# Mutating a nanobody against a STAS/SEC14 domain protein

The target is a STAS/SEC14 domain-containing protein from Bacteroidota.

Target sequence: MVKAFYKDEYATIELDESIPCIKLTLNGVPRYSEHYNFVQMKRLELMRQEIRNYPKLHMLTDSRTAGPVLDEDVAYFRGHVMPEMEKAGVRYLAIVMPSSKFTQLTIREMIDEATIMKVQFFDSIRDARHWLRKMTLL

Starting nanobody, numbered sequentially along the chain: QLQLVESGGGLVQAGGSLRLSCTASGSTNSMGWFRQGPGKEREFVAYISRRRGSTYYADSVKGRFTISRDNAKNTLYLQMNSLKSEDTAVYYCAAVTRTGGALEVWGKGTRVTVSS

A model of the two together, with the target as the first chain:
């Protein structure tokens, strides 16, 4: 098993070769927005390193234990992270949602509809993984 | 320590209108309204972001309810029109704040009763 590319109290970033995807697992909330920004850029770093090794490489965010997202972090994701994901070759992003409806709404705010990148929300990690594997087979 | 206090609830006849307010003791991030009817689970009503003012509504209230906020007054509003008996509930204000990280905070609620 490959060790995590990055791990702290808030985030774990790892390559899941079985799909394949760059998996971000979130727990709680970032310490501050610069921590949030760093984690998102670290995920992109791994994506950029690994994209040449796979015909298709996706992203998965496991937010089941995540807290709500601040509006300024929403803005950073929409205005910077998503464009950089598209440039890095991300076409499919699966997001596994937490149980809190209010937190879910803050997460939904992060996503603009992209013409070439498809984002889908799931209640379970299993369904998210299944969807991404289907996208790999296309 | 952030506190949210709802007001404006009361008894109203079906077809009528009410305006709910939620005053925050300090600056807030995204805010929303939820409600809990008798014997039901709490359900989403409306959401508004701080910076962009983006709004989302539950299907059951879309077109009848309008969420808005006044950031200078730290106040969230819910204009409820064309009220129906199924709108009877305790309405809760919720907000995201930051105290070393994002924090979800809830008010104690205000009761709305819609009579036939």
């Amino acid at each position: 098993m490959v060790k995590a590319f990055y791990k702290d109290e808030y985030a774990t970033i790892e390559l899941d070769e079985s799909i394949p995807c760059i998996k971000l697992t979130l727990n709680g909330v970032p310490r501050y927005s610069e921590h949030y920004n760093f984690v998102q850029m670290k995920r992109l770093e791994l994506m950029r390193q690994e994209i040449r090794n796979y015909p298709k490489l996706h992203m998965l965010t496991d937010s089941r234990t995540a807290g709500p997202v601040l509006d300024e972090d929403v803005a950073y994701f929409r205005g910077h992270v998503m464009p950089e994901m598209e440039k890095a070759g991300v076409r499919y992003l699966a997001i596994v949602m937490p149980s809190s409806k209010f937190t879910q709404l803050t997460i939904r705010e992060m996503i603009d509809e992209a013409t070439i990148m498809k984002v889908q929300f799931f209640d379970s990690i299993r369904d998210a993984r299944h969807w991404l594997r289907k996208m790999t087979l296309l | 320590q952030l506190q949210l206090v709802e007001s404006g609830g009361g008894l109203v006849q079906a077809g009528g209108s009410l305006r709910l307010s939620c005053t925050a003791s300090g600056s807030t991030n995204s805010m929303g309204w939820f409600r809990q009817g008798p014997g039901k689970e709490r359900e989403f009503v409306a959401y508004i972001s701080r910076r962009r003012g983006s709004t989302y509504y539950a299907d059951s209230v879309k077109g009848r309810f309008t969420i808005s906020r006044d950031n200078a007054k730290n106040t969230l509003y819910l204009q409820m029109n064309s009220l129906k008996s199924e709108d009877t509930a305790v309405y809760y204000c919720a907000a995201v704040t930051r105290t070393g990280g994002a924090l979800e905070v809830w008010g104690k609620g205000t009761r709305v009763t819609v009579s036939s």

Every structure and binding outcome here comes from computation rather than experiment.

## N29Y

If N29Y goes into the starting binder, is the complex more or less stable?

Prediction: Less stable. Binder N29 hydrogen-bonds to target E72 and the backbone of target D71. Tyrosine lies against the same stretch but makes neither bond, a loss that a new backbone hydrogen bond from binder R50 to target D71 apparently cannot repay.

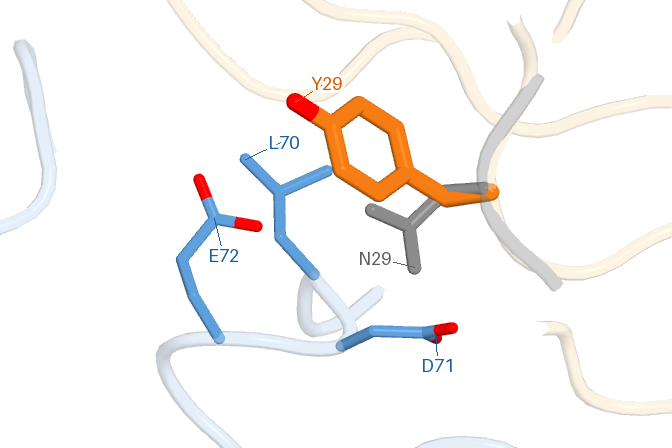
N29Y beside target L70, D71 and E72, with the old side chain gray, the new one orange and target residues blue. Dashes in these pictures mark polar contacts in a single prediction; the text follows the consensus of the predictions, so the two can differ.

## A102G

Is binding gained or reduced with A102G?

Prediction: Neither; it is about unchanged. Without its methyl group, binder position 102 only grazes target V29, P68 and L70, while binder Y47 picks up target T106. The methyl seems dispensable, but removing it brings no advantage, so alanine stays.

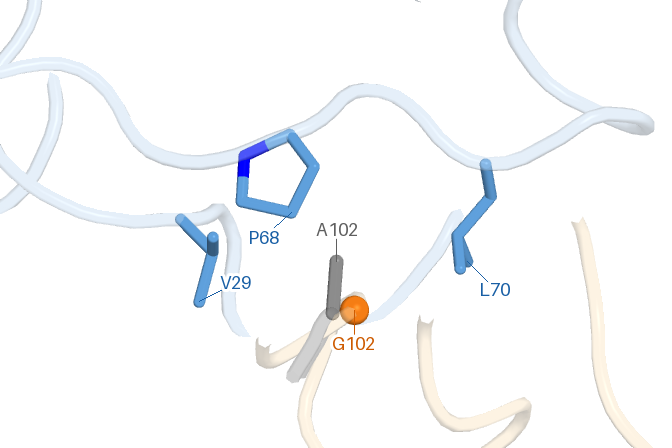
A102G beside target V29, P68 and L70.

## V96F and R98L

Do V96F and R98L together strengthen binding?

Prediction: No, binding gets weaker. Binder F96 keeps valine's contacts with target P68 and F102 and adds T106, while position 98 loses its faint touch on target E72. Elsewhere, packing against target D71 and K101 is lost. The larger ring may shift the binder, though either mutation could be responsible.

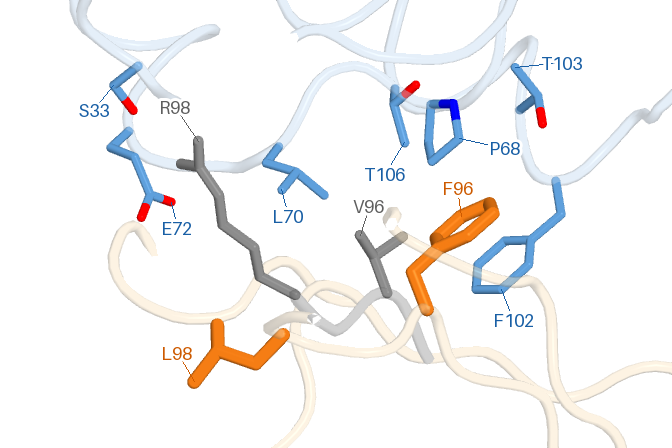
V96F and R98L with target residues including P68, L70, E72, F102 and T106.

## G32K, Y47W and Y56F

What is the expected effect of G32K, Y47W and Y56F?

Prediction: They are expected to diminish binding greatly, and the binder can no longer be placed reliably. Beforehand, binder Y47 and Y56 both touch target E109, and binder G32 sits near target F102. A long, charged lysine may fit poorly there, but the three effects cannot be separated.

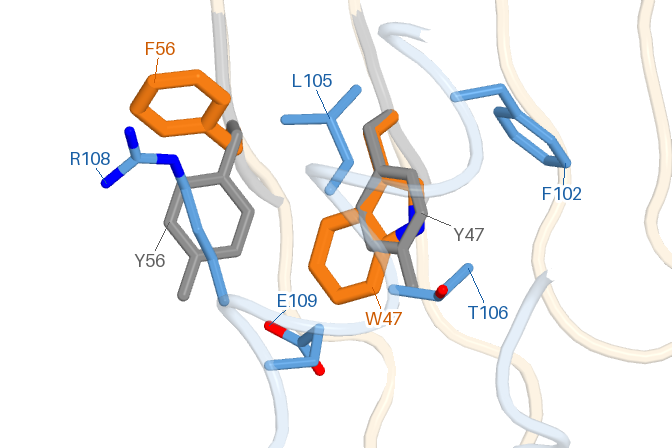
Y47W and Y56F laid onto the earlier design's pose, beside target F102, L105, T106, R108 and E109.

## A95V

How does A95V affect the binder's recognition of the target?

Prediction: Recognition looks essentially the same. Alanine and valine alike only skim target F102, so the extra carbons probably have little to cover. Binder E104 gains a hydrogen bond to the backbone of target T103 without evident benefit. The starting binder remains the best design so far.

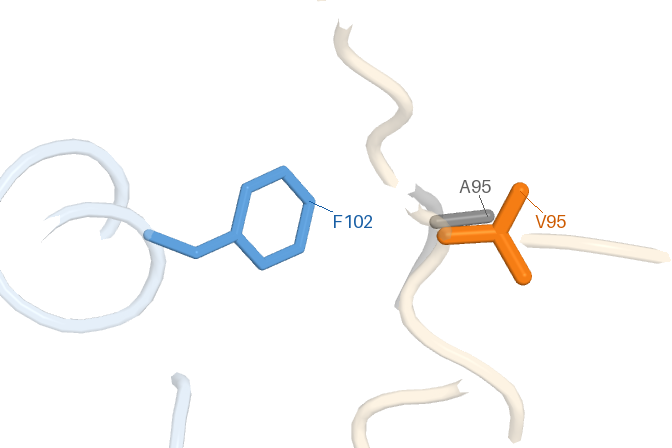
A95V near target F102.

## N29S, Y47W and S49F

With N29S, Y47W and S49F in the binder, is the complex more or less stable?

Prediction: More stable, and all three are carried forward. Binder S49 hardly reaches the target, whereas F49 lies against the target helix at L105, T106 and E109. Binder W47 still covers target F102 and L105, and binder S29 keeps the hydrogen bond to the target's D71 backbone but not to E72. Burying more of the helix is a plausible source of the gain, though this variant isolates no single mutation.

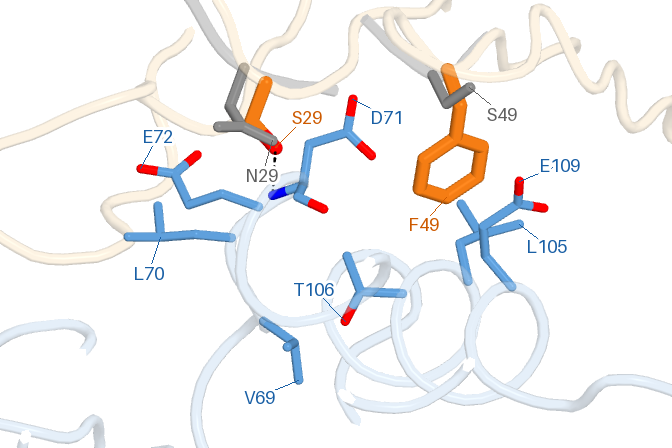
N29S and S49F with target V69 to E72, L105, T106 and E109.

## R51L and T97V

Is binding gained or reduced when R51L and T97V are added?

Prediction: Neither; it stays about level, and the pair is set aside. Binder L51 trades arginine's contact with target A75 for D71 and E72. Its hydrogen bond to target D71 survives, since that comes from the binder's backbone. Position 97 stays at the fringe of target L70 with either side chain.

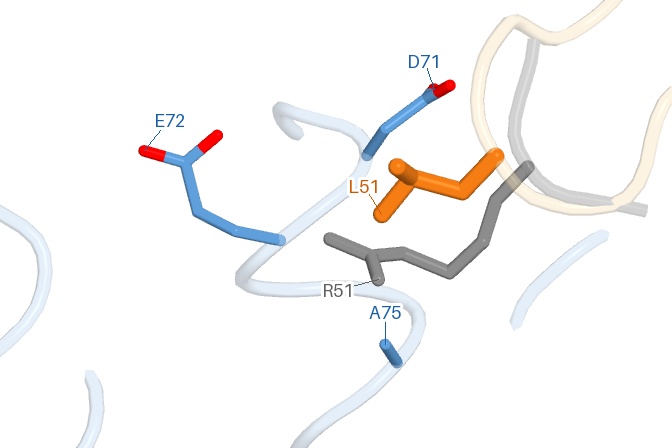
R51L beside target D71, E72 and A75.

## R51L and V96I

Does R51L paired with V96I strengthen binding?

Prediction: Yes, and this becomes the best design so far. Binder L51 behaves as before. Binder V96 by now rests only on target P68, whereas isoleucine, one carbon larger, also reaches target F102. Binder Y56 gains contact with target E109 too. Since R51L with T97V changes little, the closer hydrophobic fit of I96 is the likelier cause.

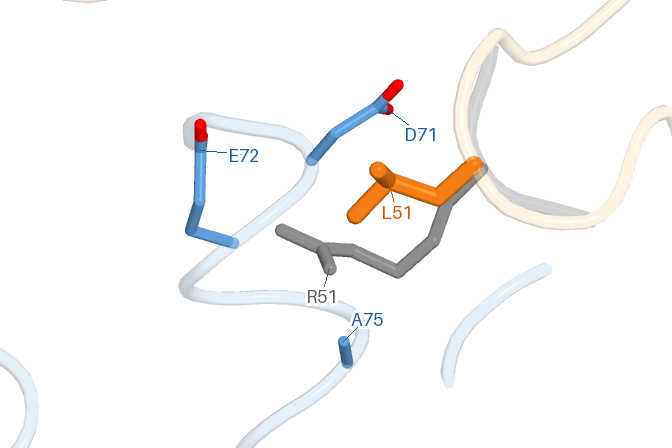
R51L with target D71, E72 and A75.

## S29E, I96V and E104D

What effect should we expect from S29E, I96V and E104D?

Prediction: Greatly diminished binding, with no dependable model of the complex. Glutamate at binder position 29 would bring negative charge toward target D71 and E72. The other mutations shorten side chains that touch target F102, and binder E104 also hydrogen-bonds to target S100. Repulsion and lost reach are both reasonable guesses.

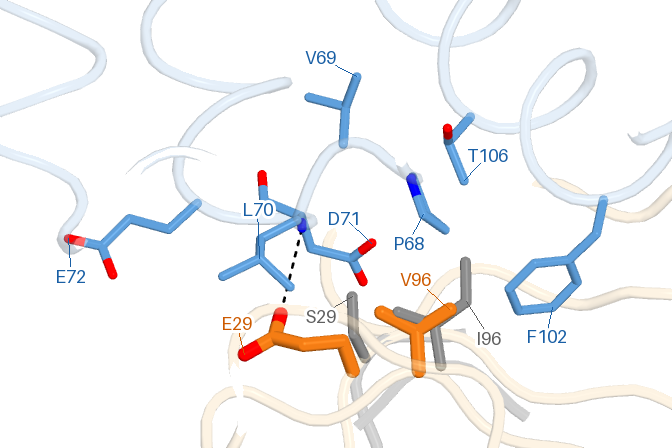
I96V and S29E with target P68 to E72, F102 and T106.

## G100Y

What does G100Y do to recognition of the target?

Prediction: Recognition improves, and the mutation is kept. Binder G100 has no lasting contact, but tyrosine settles against two target loops, at V29 to Y32 and at V69 and L70. It also hydrogen-bonds to target D73 and the L70 backbone. A broad ring with a polar tip seems to suit this mixed surface, outweighing the lost hydrogen bond between binder E104 and target S100.

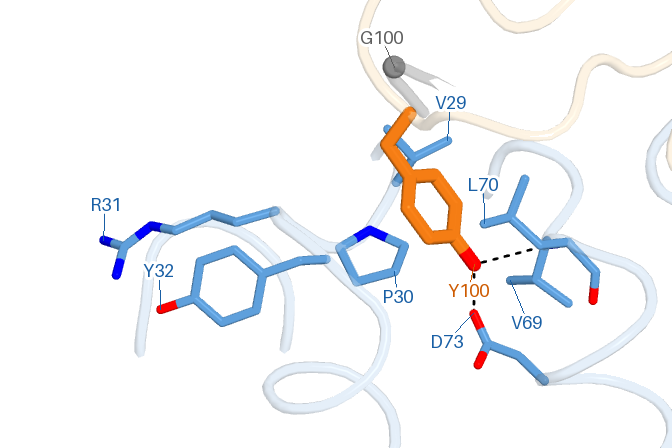
G100Y among target V29 to Y32, V69, L70 and D73.

## S29N

If S29N goes into this binder, is the complex more or less stable?

Prediction: About equally stable, so serine stays. Asparagine hydrogen-bonds to target E72 in place of the D71 backbone, and neighboring binder S30 adds a backbone hydrogen bond to target D71. Either small polar residue appears to serve beside this acidic patch.

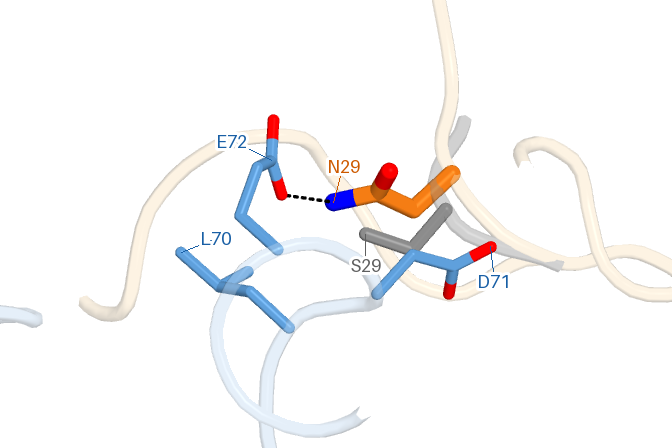
S29N beside target L70, D71 and E72.

## S54R

Is binding gained or reduced with S54R?

Prediction: Reduced. Binder S54 hydrogen-bonds to target E109, whereas arginine merely leans on it and forms a salt bridge with target E113. Pinning down a long, flexible side chain has a cost, which may be why the new charge pair fails to replace serine's bond.

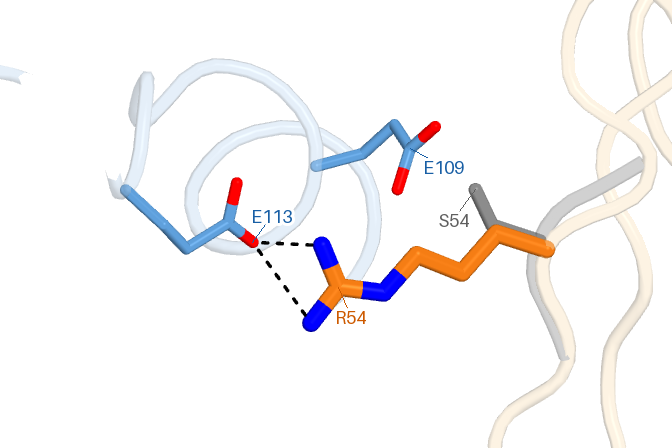
S54R with target E109 and E113.

## R52K and E104D

Do R52K and E104D strengthen binding?

Prediction: No, binding gets weaker. Binder K52 loses arginine's salt bridge with target E109 yet stays near the like charge of target R78. Binder D104 still touches target F102 but no longer P68. Both mutations preserve charge, so reach and shape probably matter at one or both positions.

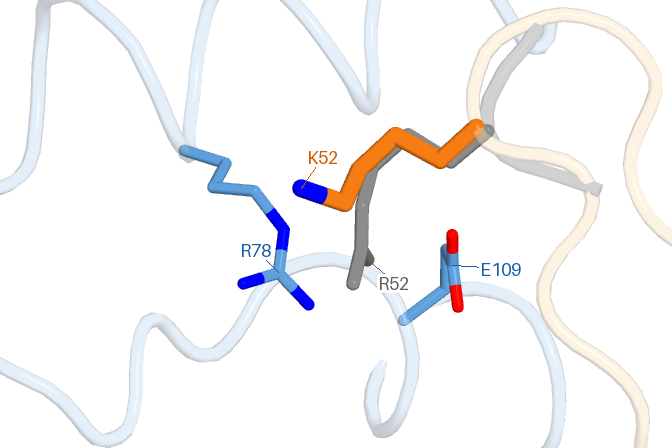
R52K with target R78 and E109.

## F49Y

What is the expected effect of F49Y on binding?

Prediction: It is expected to diminish binding sharply. Binder Y49 hydrogen-bonds to the backbone of target L105 and T106 but loses phenylalanine's packing against both. The hydroxyl probably pays to shed water and displaces the ring, while gaining little from a helix backbone that already bonds to itself.

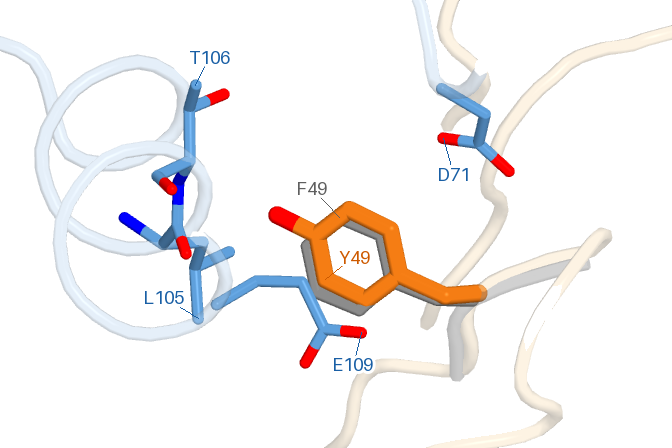
F49Y beside target D71, L105, T106 and E109.

## F49S

How does F49S change recognition of the target?

Prediction: Recognition suffers badly. Binder S49 hydrogen-bonds to target E109 but falls short of L105 and T106. Binder W47 gains contact with target T106 and E109 without rescuing the result. Together with F49Y, this suggests that the site rewards nonpolar coverage more than hydrogen bonds.

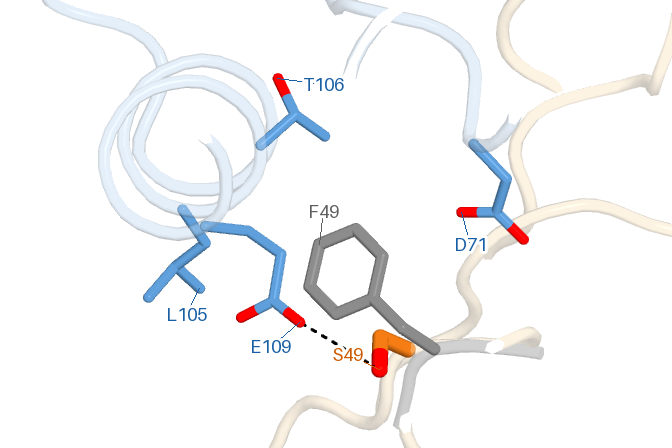
F49S beside target D71, L105, T106 and E109.

## S29N, F49M and Y100Q

Do S29N, F49M and Y100Q leave the complex more or less stable?

Prediction: Far less stable. Binder M49 touches target D71 and E109 but leaves L105 and T106. Binder Q100 loses tyrosine's packing and hydrogen bonds, only brushing target R31. Since S29N alone changes little, the loss probably comes from removing one or both aromatic rings.

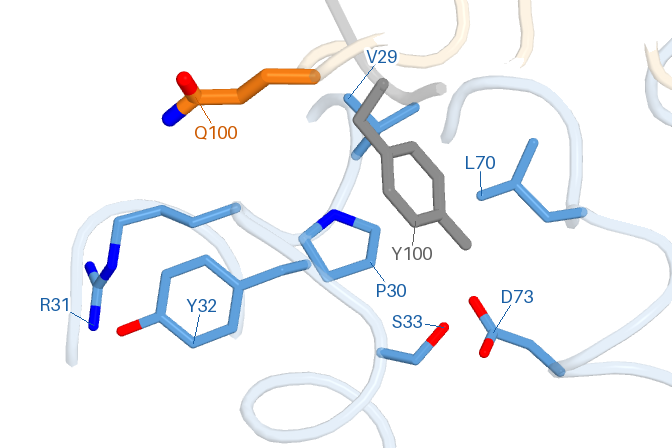
Y100Q with target V29 to S33, L70 and D73.

## S29M and L51N

Is binding gained or reduced with S29M and L51N?

Prediction: Greatly reduced. Binder M29 lacks serine's hydrogen bond to the target's D71 backbone, and binder N51 scarcely meets the target. Binder S30 gains hydrogen bonds to target D71, but binder F49 and Y100 lose contact with target T106 and R31, respectively. The disturbance seems to spread, though which mutation starts it is unclear.

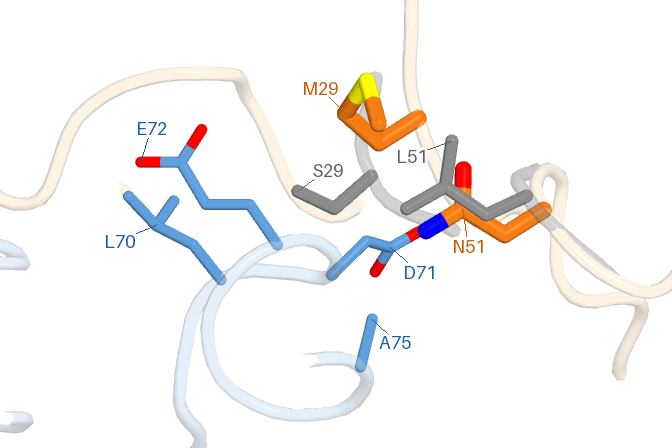
S29M and L51N beside target L70, D71, E72 and A75.

## What this target wants from a binder

The best design overall carries N29S, Y47W, S49F, R51L, V96I and G100Y. It is predicted to bind far better than the start, with a confidently modelled interface.

Final sequence: QLQLVESGGGLVQAGGSLRLSCTASGSTSSMGWFRQGPGKEREFVAWIFRLRGSTYYADSVKGRFTISRDNAKNTLYLQMNSLKSEDTAVYYCAAITRTYGALEVWGKGTRVTVSS

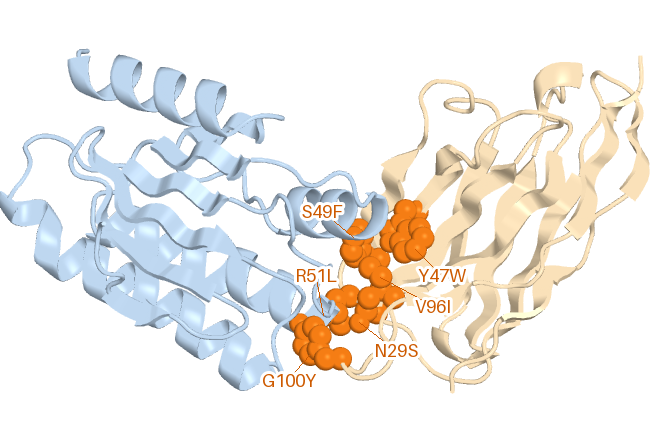
The final complex, with the target pale blue, the binder pale orange and side chains that differ from the start as orange spheres.

The predictions favor hydrophobic coverage of the target's helical surface at F102, L105 and T106. Phenylalanine at binder position 49 is the clearest preference, accompanied by binder F34, F44, W47 and W106, with I96 spanning target P68 and F102. Tyrosine at binder position 100 adds a second anchor on the target loops around R31 and L70.

Around these anchors, the predictions favor polar side chains of suitable length: serine or asparagine at binder position 29 for target D71 and E72, and binder S54 and probably R52 for target E109.

They disfavor bulky residues at binder position 29, a hydroxyl at 49 and arginine at 54. Less certainly, since these changes come in combination, they also disfavor an aromatic ring at 96, asparagine at 51, glutamine at 100 and shorter side chains at 52 or 104. Above all, they argue against giving up the packing on the target helix to gain a hydrogen bond.